# Edits to an antibody Fv against a Helicobacter protein

Target, a Helicobacter protein annotated as "Genome" (possibly one domain): MPPVFKLDRSYMEFSAILEDGTQQNFRFYDLSDFQSKRLFELSANQGLQGASARMQLEYETIESNLICLNEDAQKAQEYKQEFLNIMQENGKTMDFVSFVQEELAALRAQKKPNLKRS

Starting Fv, numbered sequentially along each chain: VH: QVQLVQSGAEVKKPGASVKVSCKASGYTFTDYTINWVRQATGQGLEWMGGMWPKFDVAGYAQKFQGRVTMTTNTAISTAYMELSSLRSEDTAVYYCVRMPPGLGSWGADDDDDPWGQGTLVTVSS VL: QSVLTQPPSASGTPGQRVTISCSGSSSNIGFFGVSWYQQLPGTAPKLLIYSNKLRPSGVPDRFSGSKSGTSASLAIGGLQSEDEADYYCAAAVGLGRAFDVFGGGTRLTVL

The predicted pose of the binder on its target:
């Protein structure tokens, strides 16, 4: 069998309990190279206008990289939007970013080979 | 094993320019950013700017905007930092630092040597 | 002027647990990951903690990091004489991690 080249991006999965008590499963994809490049460029352009554009791009990136894993596509979109709204209304955006960053970094560390041979 | 090896110490007069090199080995050069951090004698660390070789994109701290240029030569895995219009307060040790881009690319590799050895630049009359 | 505020000094005796604080803002620590660096005299800084609490390979588990809101903390348990060094917190500015801002540094003395 020919080798398989994986095209998938790294991601982490988590569950959240929404305001009505329902539990839904979500996936957050790590930044693509192009998302990281755009954020790098805006972060490199320090200033009031650069800060505003960076913050907007950051939120758009969070939104685009989050999916709800509900099998019903309509409900998945509704639950994703509800999660994002609750996150923002409750002031949890920073906590969520920290949570995702830590989980993705830990997953990367687990996958690194421990072999150092010359 | 990851290594960043910098060029040797420099002595410059005010108004001159200095260009410090940082040769990288032991990893895929274009997959990481190279950042430049300086430290005046007895002072703290100060970030100057960063460069991502894959996309040939650089960004500079506001304090250095207009005086600093960061470039790379990917064929030889080497990053450069050039600081112009030097002043005596630019006397410092200059470090290059490898940093991962993105959220999940945040990882210390098992190598614990992401910093160059430092390059002393002395600006005096 | 440092964007991140650290106490300029800290001290402890061998075997004690010492903590070093780092205060920032919602635009850095409150939103992005925190790293900690150790700088021994005459050497380049060395990464101790990344992504708030993760340790690189080879860093003893008596070093631990935490973050709460816009503040971070480095804890050093079982303090040893070789821990005498300068310690810097750092945070990214932006999701792309284009920049780190540094704290002013804390000189730890082991008595």
């Amino acid at each position: 069998m020919p080798p398989v080249f994986k095209l998938d991006r790294s991601y982490m999965e988590f569950s959240a309990i929404l305001e009505d008590g329902t539990q839904q499963n979500f996936r957050f994809y790590d930044l693509s190279d192009f998302q990281s490049k755009r954020l790098f460029e805006l972060s490199a352009n320090q200033g009031l206008q650069g800060a505003s554009a960076r913050m907007q791009l950051e939120y758009e990136t969070i939104e685009s990289n989050l999916i709800c894993l509900n099998e019903d596509a309509q409900k998945a979109q509704e639950y994703k939007q509800e999660f994002l709204n609750i996150m923002q209304e409750n002031g949890k955006t920073m906590d969520f970013v920290s949570f995702v960053q830590e989980e993705l970094a830990a997953l990367r560390a687990q996958k690194k080979p421990n072999l150092k041979r010359s | 094993q990851v290594q960043l090896v910098q060029s040797g110490a420099e002595v410059k007069k005010p108004g001159a320019s200095v260009k410090v090199s940082c040769k990288a080995s032991g990893y895929t050069f274009t997959d990481y950013t190279i950042n430049w951090v300086r430290q005046a004698t007895g002072q703290g660390l100060e970030w100057m700017g960063g460069m991502w070789p894959k996309f040939d994109v650089a960004g500079y701290a506001q304090k250095f905007q207009g005086r600093v240029t960061m470039t790379t030569n990917t064929a030889i895995s080497t990053a450069y930092m050039e600081l112009s219009s030097l002043r005596s307060e630019d006397t410092a040790v200059y470090y290059c630092v490898r940093m991962p881009p993105g959220l999940g690319s945040w990882g210390a590799d098992d190598d614990d040597d992401p910093w160059g050895q430092g390059t002393l630049v002395t600006v005096s009359s | 002027q440092s964007v991140l505020t650290q106490p300029p000094s800290a001290s402890g005796t061998p075997g004690q647990r010492v903590t070093i604080s780092c205060s920032g803002s919602s635009s850095n620590i409150g939103f992005f990951g925190v790293s900690w660096y150790q700088q021994l005299p005459g050497t380049a800084p060395k990464l101790l903690i990344y992504s708030n609490k993760l340790r690189p390979s080879g860093v003893p588990d008596r070093f631990s990091g935490s973050k709460s809101g816009t503040s971070a903390s480095l804890a050093i348990g079982g303090l040893q004489s070789e821990d005498e060094a300068d310690y810097y917190c750092a945070a990214a500015v932006g999701l792309g991690r284009a920049f780190d801002v540094f704290g002013g540094g804390t000189r730890l003395t082991v008595l």

All structures are computer models, and the effects on binding are predicted from them rather than measured.

## Mutant 1

Changing heavy-chain tryptophan 52 to leucine and light-chain phenylalanine 31 to tyrosine is predicted to destabilize the complex. Leu52 still touches target Phe40 but no longer reaches Ser36 or Lys37. Tyr31 gains a hydrogen bond to target Glu58 and loses Val97, while heavy-chain Gly104 loses its backbone bond to target Asp30. Neither edit can be singled out as the cause.

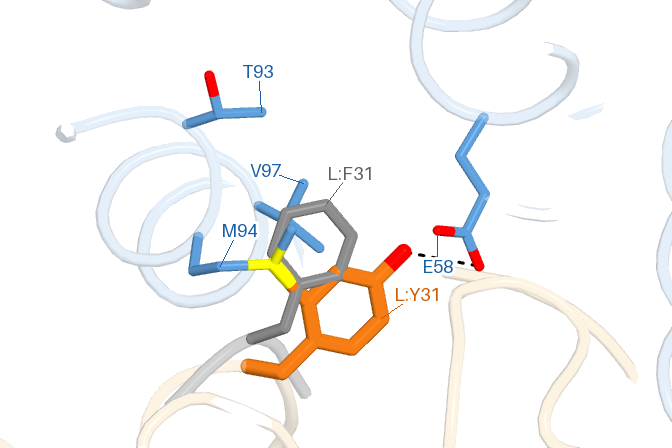
Light-chain phenylalanine 31 (gray) to tyrosine (orange), with target Glu58, Met94 and Val97 (blue). Each close-up shows one of several predicted models, with close polar atoms joined by dashes; the description keeps to bonds found in a majority of the models.

## Mutant 2

With heavy-chain glycine 102 to serine and light-chain phenylalanine 99 to leucine, predicted binding is essentially unchanged. Ser102 meets target Leu31, but Leu99 leaves target Ser43, and heavy-chain Asp109 loses its salt bridge to target Lys112. Gains and losses may cancel, and the starting design remains the current lead.

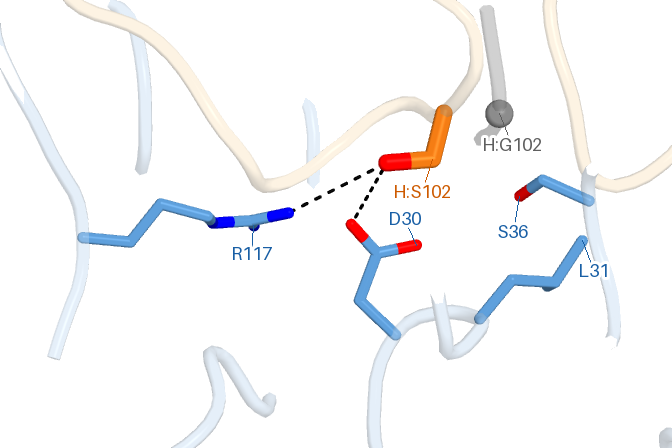
Heavy-chain glycine 102 to serine, with target Asp30, Leu31 and Ser36.

## Mutant 3

The edits are heavy-chain tryptophan 52 to phenylalanine, light-chain phenylalanine 31 to tyrosine and light-chain glycine 94 to histidine. The modelled interface improves, making this the current lead. In a shifted pose, His94 in CDR-L3 rests against target Arg54 and hydrogen-bonds to it, where glycine offered little contact. Phe52 retains target Ser36 and Phe40, and Tyr31 retains target Met94. The histidine's polar ring is a plausible contributor, although its effect is not isolated.

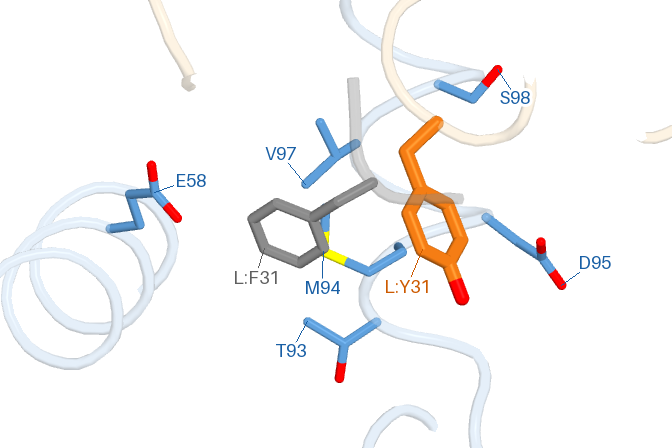
Light-chain phenylalanine 31 to tyrosine, with target Glu58, Met94, Val97 and Ser98.

## Mutant 4

Combining heavy-chain glycine 50 to arginine, heavy-chain phenylalanine 52 to leucine and light-chain asparagine 52 to leucine makes predicted binding far weaker. No reliable pose emerges. Arginine may crowd target Phe40, which the glycine only grazes, and a leucine side chain cannot reproduce the asparagine's hydrogen bond to target Glu102.

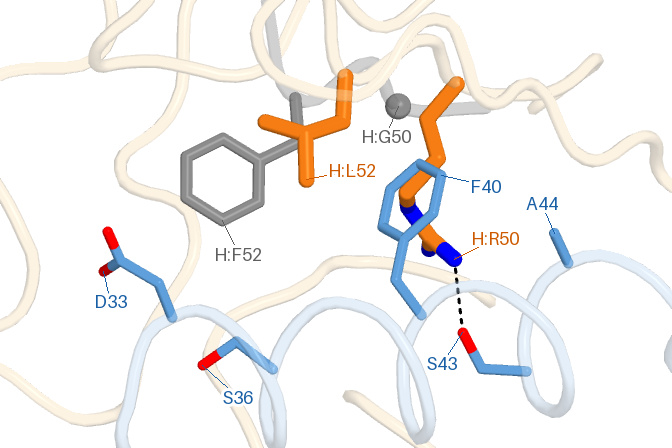
Heavy-chain phenylalanine 52 to leucine and glycine 50 to arginine, with target Ser36 and Phe40.

## Mutant 5

Predicted affinity decreases sharply with heavy-chain glycine 102 to histidine, heavy-chain aspartate 112 to glutamine and light-chain leucine 95 to phenylalanine.

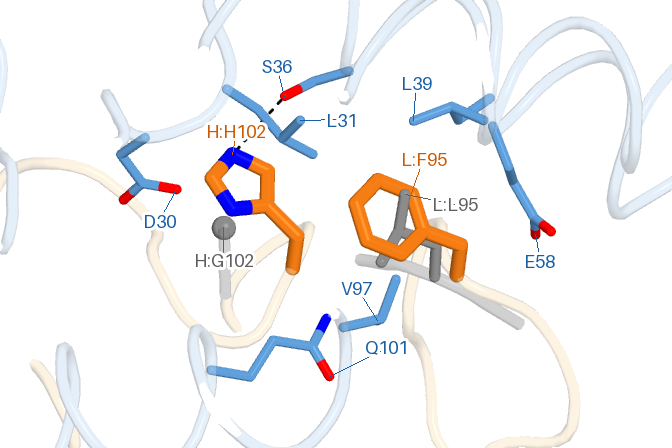
Light-chain leucine 95 to phenylalanine and heavy-chain glycine 102 to histidine, with target Leu31, Leu39 and Glu58.

## Mutant 6

After heavy-chain glycine 102 to proline and aspartate 111 to asparagine, the modelled interface deteriorates. Both original residues make little contact. Pro102 now lies against target Leu39 and Phe40, but the pose shifts, breaking hydrogen bonds from the heavy-chain Leu103 backbone to target Asp30 and from light-chain His94 to target Arg54. Proline may constrain CDR-H3 unfavorably. Limited room here could also explain mutant 5, which cannot be placed reliably and also enlarges light-chain Leu95, nestled against target Leu39, Glu58 and Thr61.

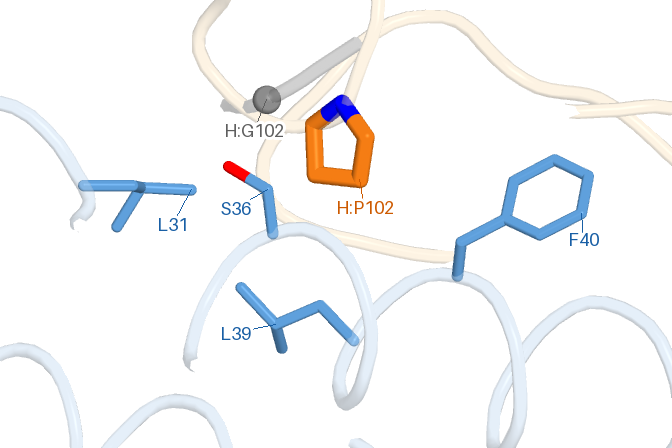
Heavy-chain glycine 102 to proline, with target Leu39 and Phe40 and the old binder superposed on the new pose.

## Mutant 7

Heavy-chain methionine 51 to tyrosine, leucine 103 to asparagine and aspartate 110 to lysine give an Fv that is much less likely to bind, by the model. Its placement is uncertain. Of the replaced residues, only Leu103 makes substantial contact, with target Leu31, Gln101 and Leu104. A polar amide probably suits that largely hydrophobic patch poorly.

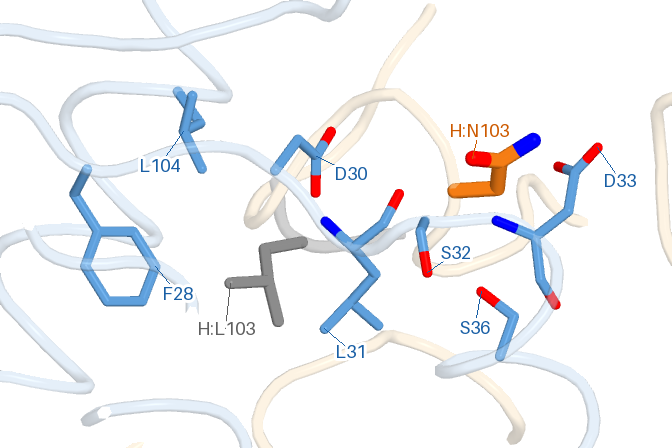
Heavy-chain leucine 103 to asparagine, superposed on the earlier pose, with target Asp30, Leu31 and Leu104.

## Mutant 8

With heavy-chain threonine 33 to isoleucine, heavy-chain phenylalanine 52 to leucine and light-chain phenylalanine 32 to arginine, predicted affinity increases. Arg32 trades packing against target Val97 for backbone and side-chain hydrogen bonds to Gln101. Neighboring light-chain Tyr31 gains bonds to target Glu58 and Ser98, and heavy-chain Gly104 regains target Asp30. Ile33 and Leu52 preserve contact with target Phe40, whose ring suits aliphatic partners. The CDR-L1 polar network may explain the gain, and all three edits enter the current lead.

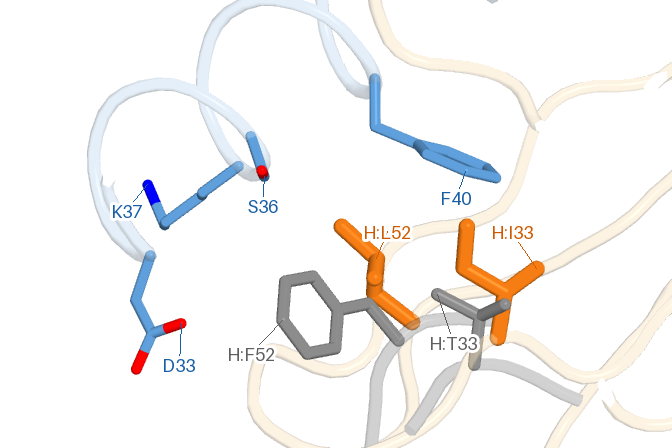
Heavy-chain phenylalanine 52 to leucine and threonine 33 to isoleucine, with target Ser36 and Phe40.

## Mutant 9

Heavy-chain glycine 104 to histidine and aspartate 109 to serine are predicted to destabilize the complex severely. The model finds no dependable arrangement. Serine removes the charge that pairs with target Arg108, and histidine may disturb the backbone geometry that lets Gly104 bond to target Asp30.

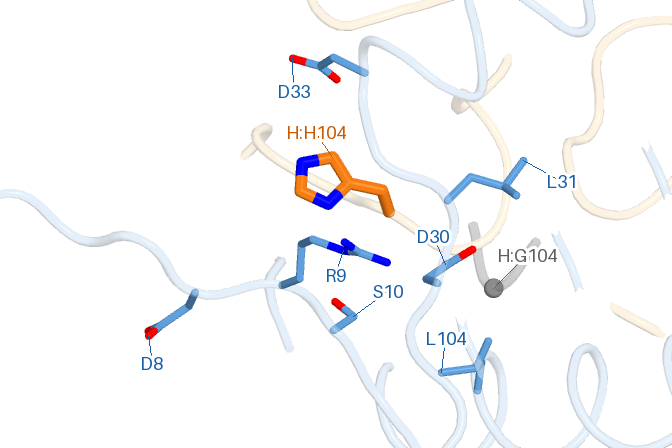
Heavy-chain glycine 104 to histidine, superposed on the earlier pose, with target Asp30 and Leu31.

## Mutant 10

On changing light-chain alanine 98 to proline and phenylalanine 99 to leucine, predicted binding is stronger, and this mutant becomes the current lead. Neither position touches the target consistently before or after, so contacts do not explain the result. An effect on CDR-L3 conformation is possible.

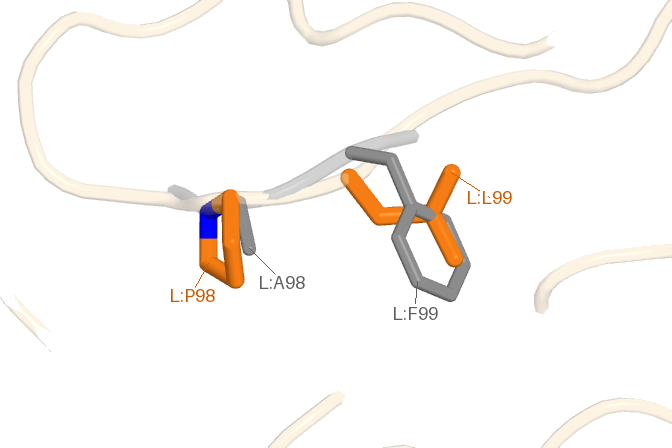
Light-chain alanine 98 to proline and phenylalanine 99 to leucine, with no target residue near enough to draw.

## Mutant 11

Here heavy-chain isoleucine 33 to threonine and leucine 103 to tryptophan accompany light-chain histidine 94 to glycine. Predicted affinity decreases steeply, and the pose is unresolved. Glycine removes the ring that engages target Ser43 and Arg54, while tryptophan may be too bulky for the leucine's site between target Leu31 and Gln101.

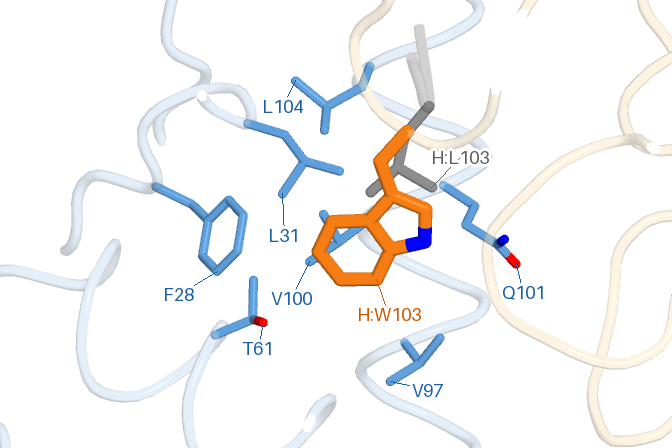
Heavy-chain leucine 103 to tryptophan, with target Phe28, Leu31 and Gln101.

## Mutant 12

With heavy-chain leucine 52 to phenylalanine, heavy-chain glycine 104 to leucine and light-chain tyrosine 31 to isoleucine, the modelled interface deteriorates markedly. Phe52 leaves target Phe40, and the new leucine exchanges glycine's bond to target Asp30 for packing against target Leu104 and Arg108. Ile31 keeps only target Met94, and light-chain Arg32 releases target Gln101. The added packing apparently cannot replace the lost hydrogen bonds.

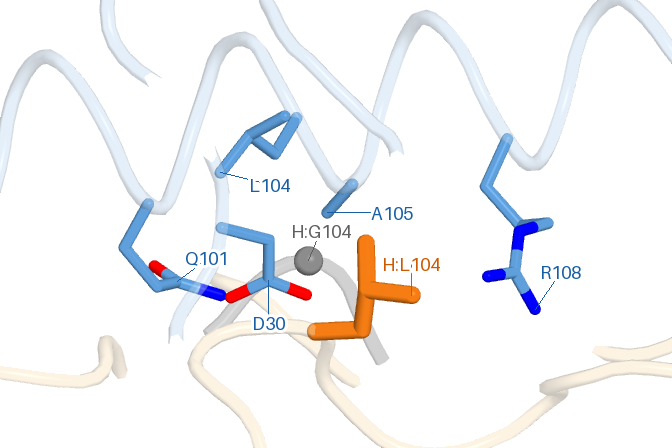
Heavy-chain glycine 104 to leucine, with target Asp30, Leu104 and Arg108.

## Mutant 13

Light-chain serine 51 to arginine and asparagine 52 to glycine leave the Fv far less likely to bind, by the model. No trustworthy pose is available. As in mutant 4, the asparagine that bonds to target Glu102 is removed. Arginine may also crowd the target helix around Gln101 and Ala105, which serine merely brushes.

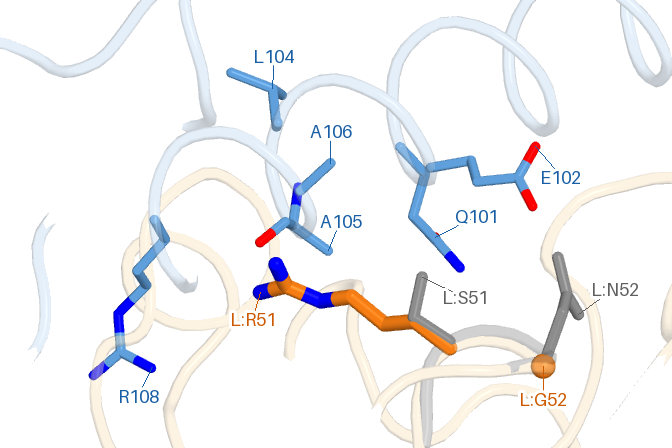
Light-chain serine 51 to arginine and asparagine 52 to glycine, superposed on the earlier pose, with target Gln101, Glu102 and Ala105.

## Mutant 14

Heavy-chain leucine 103 to tryptophan and aspartate 110 to alanine, plus light-chain glycine 96 to leucine, make predicted binding much weaker. Trp103 extends to target Phe28, Ile62 and Val97, and Leu96 meets target Leu31 and Ser36. However, light-chain Tyr31 and Arg32 lose their bonds to target Ser98 and Gln101, respectively, suggesting that the extra bulk displaces CDR-L1.

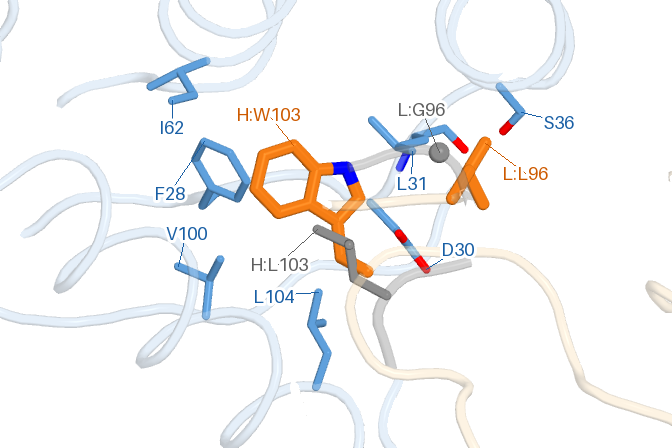
Heavy-chain leucine 103 to tryptophan and light-chain glycine 96 to leucine, with target Phe28, Leu31, Ser36 and Ile62.

## Mutant 15

Pairing heavy-chain aspartate 109 to asparagine with light-chain glycine 33 to leucine is predicted to destabilize the complex greatly. Neutral Asn109 touches target Lys112 but forfeits the salt bridge to Arg108. Leu33 presses against target Gln101, while light-chain Tyr31 and Arg32 lose hydrogen bonds. Both charge loss and crowding may contribute.

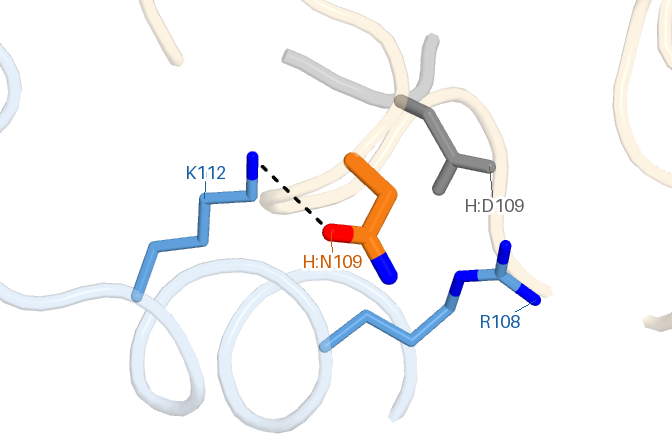
Heavy-chain aspartate 109 to asparagine, with target Arg108 and Lys112.

## Mutant 16

Heavy-chain aspartate 110 to asparagine and light-chain serine 26 to aspartate leave predicted affinity about level, and the current lead stands. The first edit loses only a marginal contact with target Lys112, and the second position still just skirts target Met94. Charge seems to matter little at these peripheral sites.

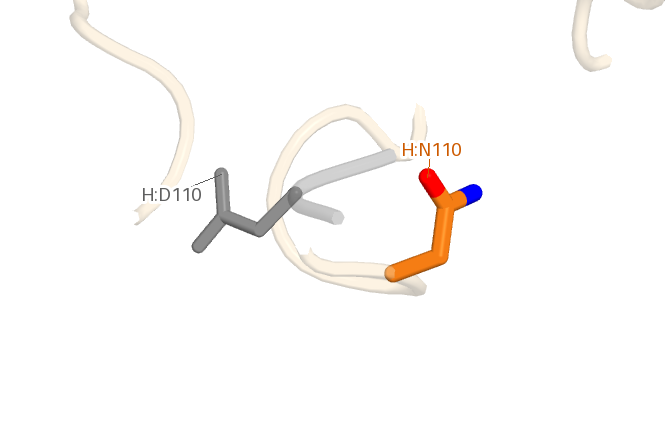
Heavy-chain aspartate 110 to asparagine, with the old binder superposed on the new pose and no target residue near enough to draw.

## Final design and target preferences

Mutant 10 is the best overall, with a confidently modelled interface and far stronger predicted binding than the start. It carries heavy-chain Ile33 and Leu52 and light-chain Tyr31, Arg32, His94, Pro98 and Leu99.

Final sequence: VH: QVQLVQSGAEVKKPGASVKVSCKASGYTFTDYIINWVRQATGQGLEWMGGMLPKFDVAGYAQKFQGRVTMTTNTAISTAYMELSSLRSEDTAVYYCVRMPPGLGSWGADDDDDPWGQGTLVTVSS VL: QSVLTQPPSASGTPGQRVTISCSGSSSNIGYRGVSWYQQLPGTAPKLLIYSNKLRPSGVPDRFSGSKSGTSASLAIGGLQSEDEADYYCAAAVHLGRPLDVFGGGTRLTVL

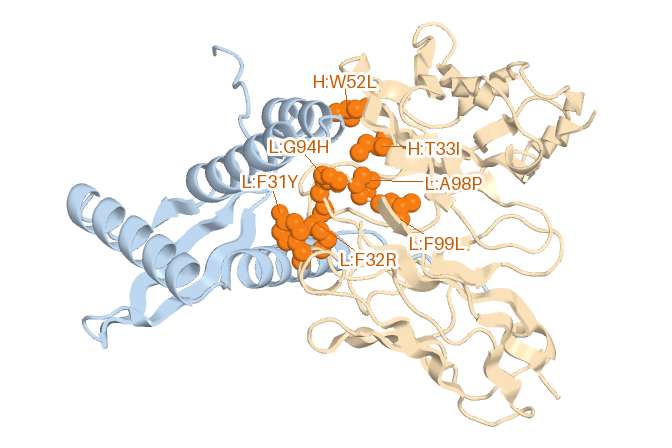
The final complex, with the target pale blue, the binder pale orange and side chains that differ from the start as orange spheres.

In the heavy chain, the predictions favor aliphatic residues at 33 and 52 against target Phe40, leucine at 103 against target Leu31, glycine at 104 beside target Asp30, and an acid at 109 facing target Arg108. In the light chain, they favor hydrogen-bonding residues: Tyr31 for target Glu58 and Ser98, Arg32 for target Gln101, Asn52 for target Glu102 and His94 for target Arg54. Light-chain Leu95 supplies packing against target Leu39, and Pro98 with Leu99 appears to help indirectly.

Because the edits come in groups, these individual preferences remain inferences. The predictions disfavor bulky replacements for heavy-chain Gly50, Gly102, Leu103 and Gly104 or light-chain Gly33, Ser51 and Gly96, especially where extra packing costs the CDR-L1 hydrogen bonds.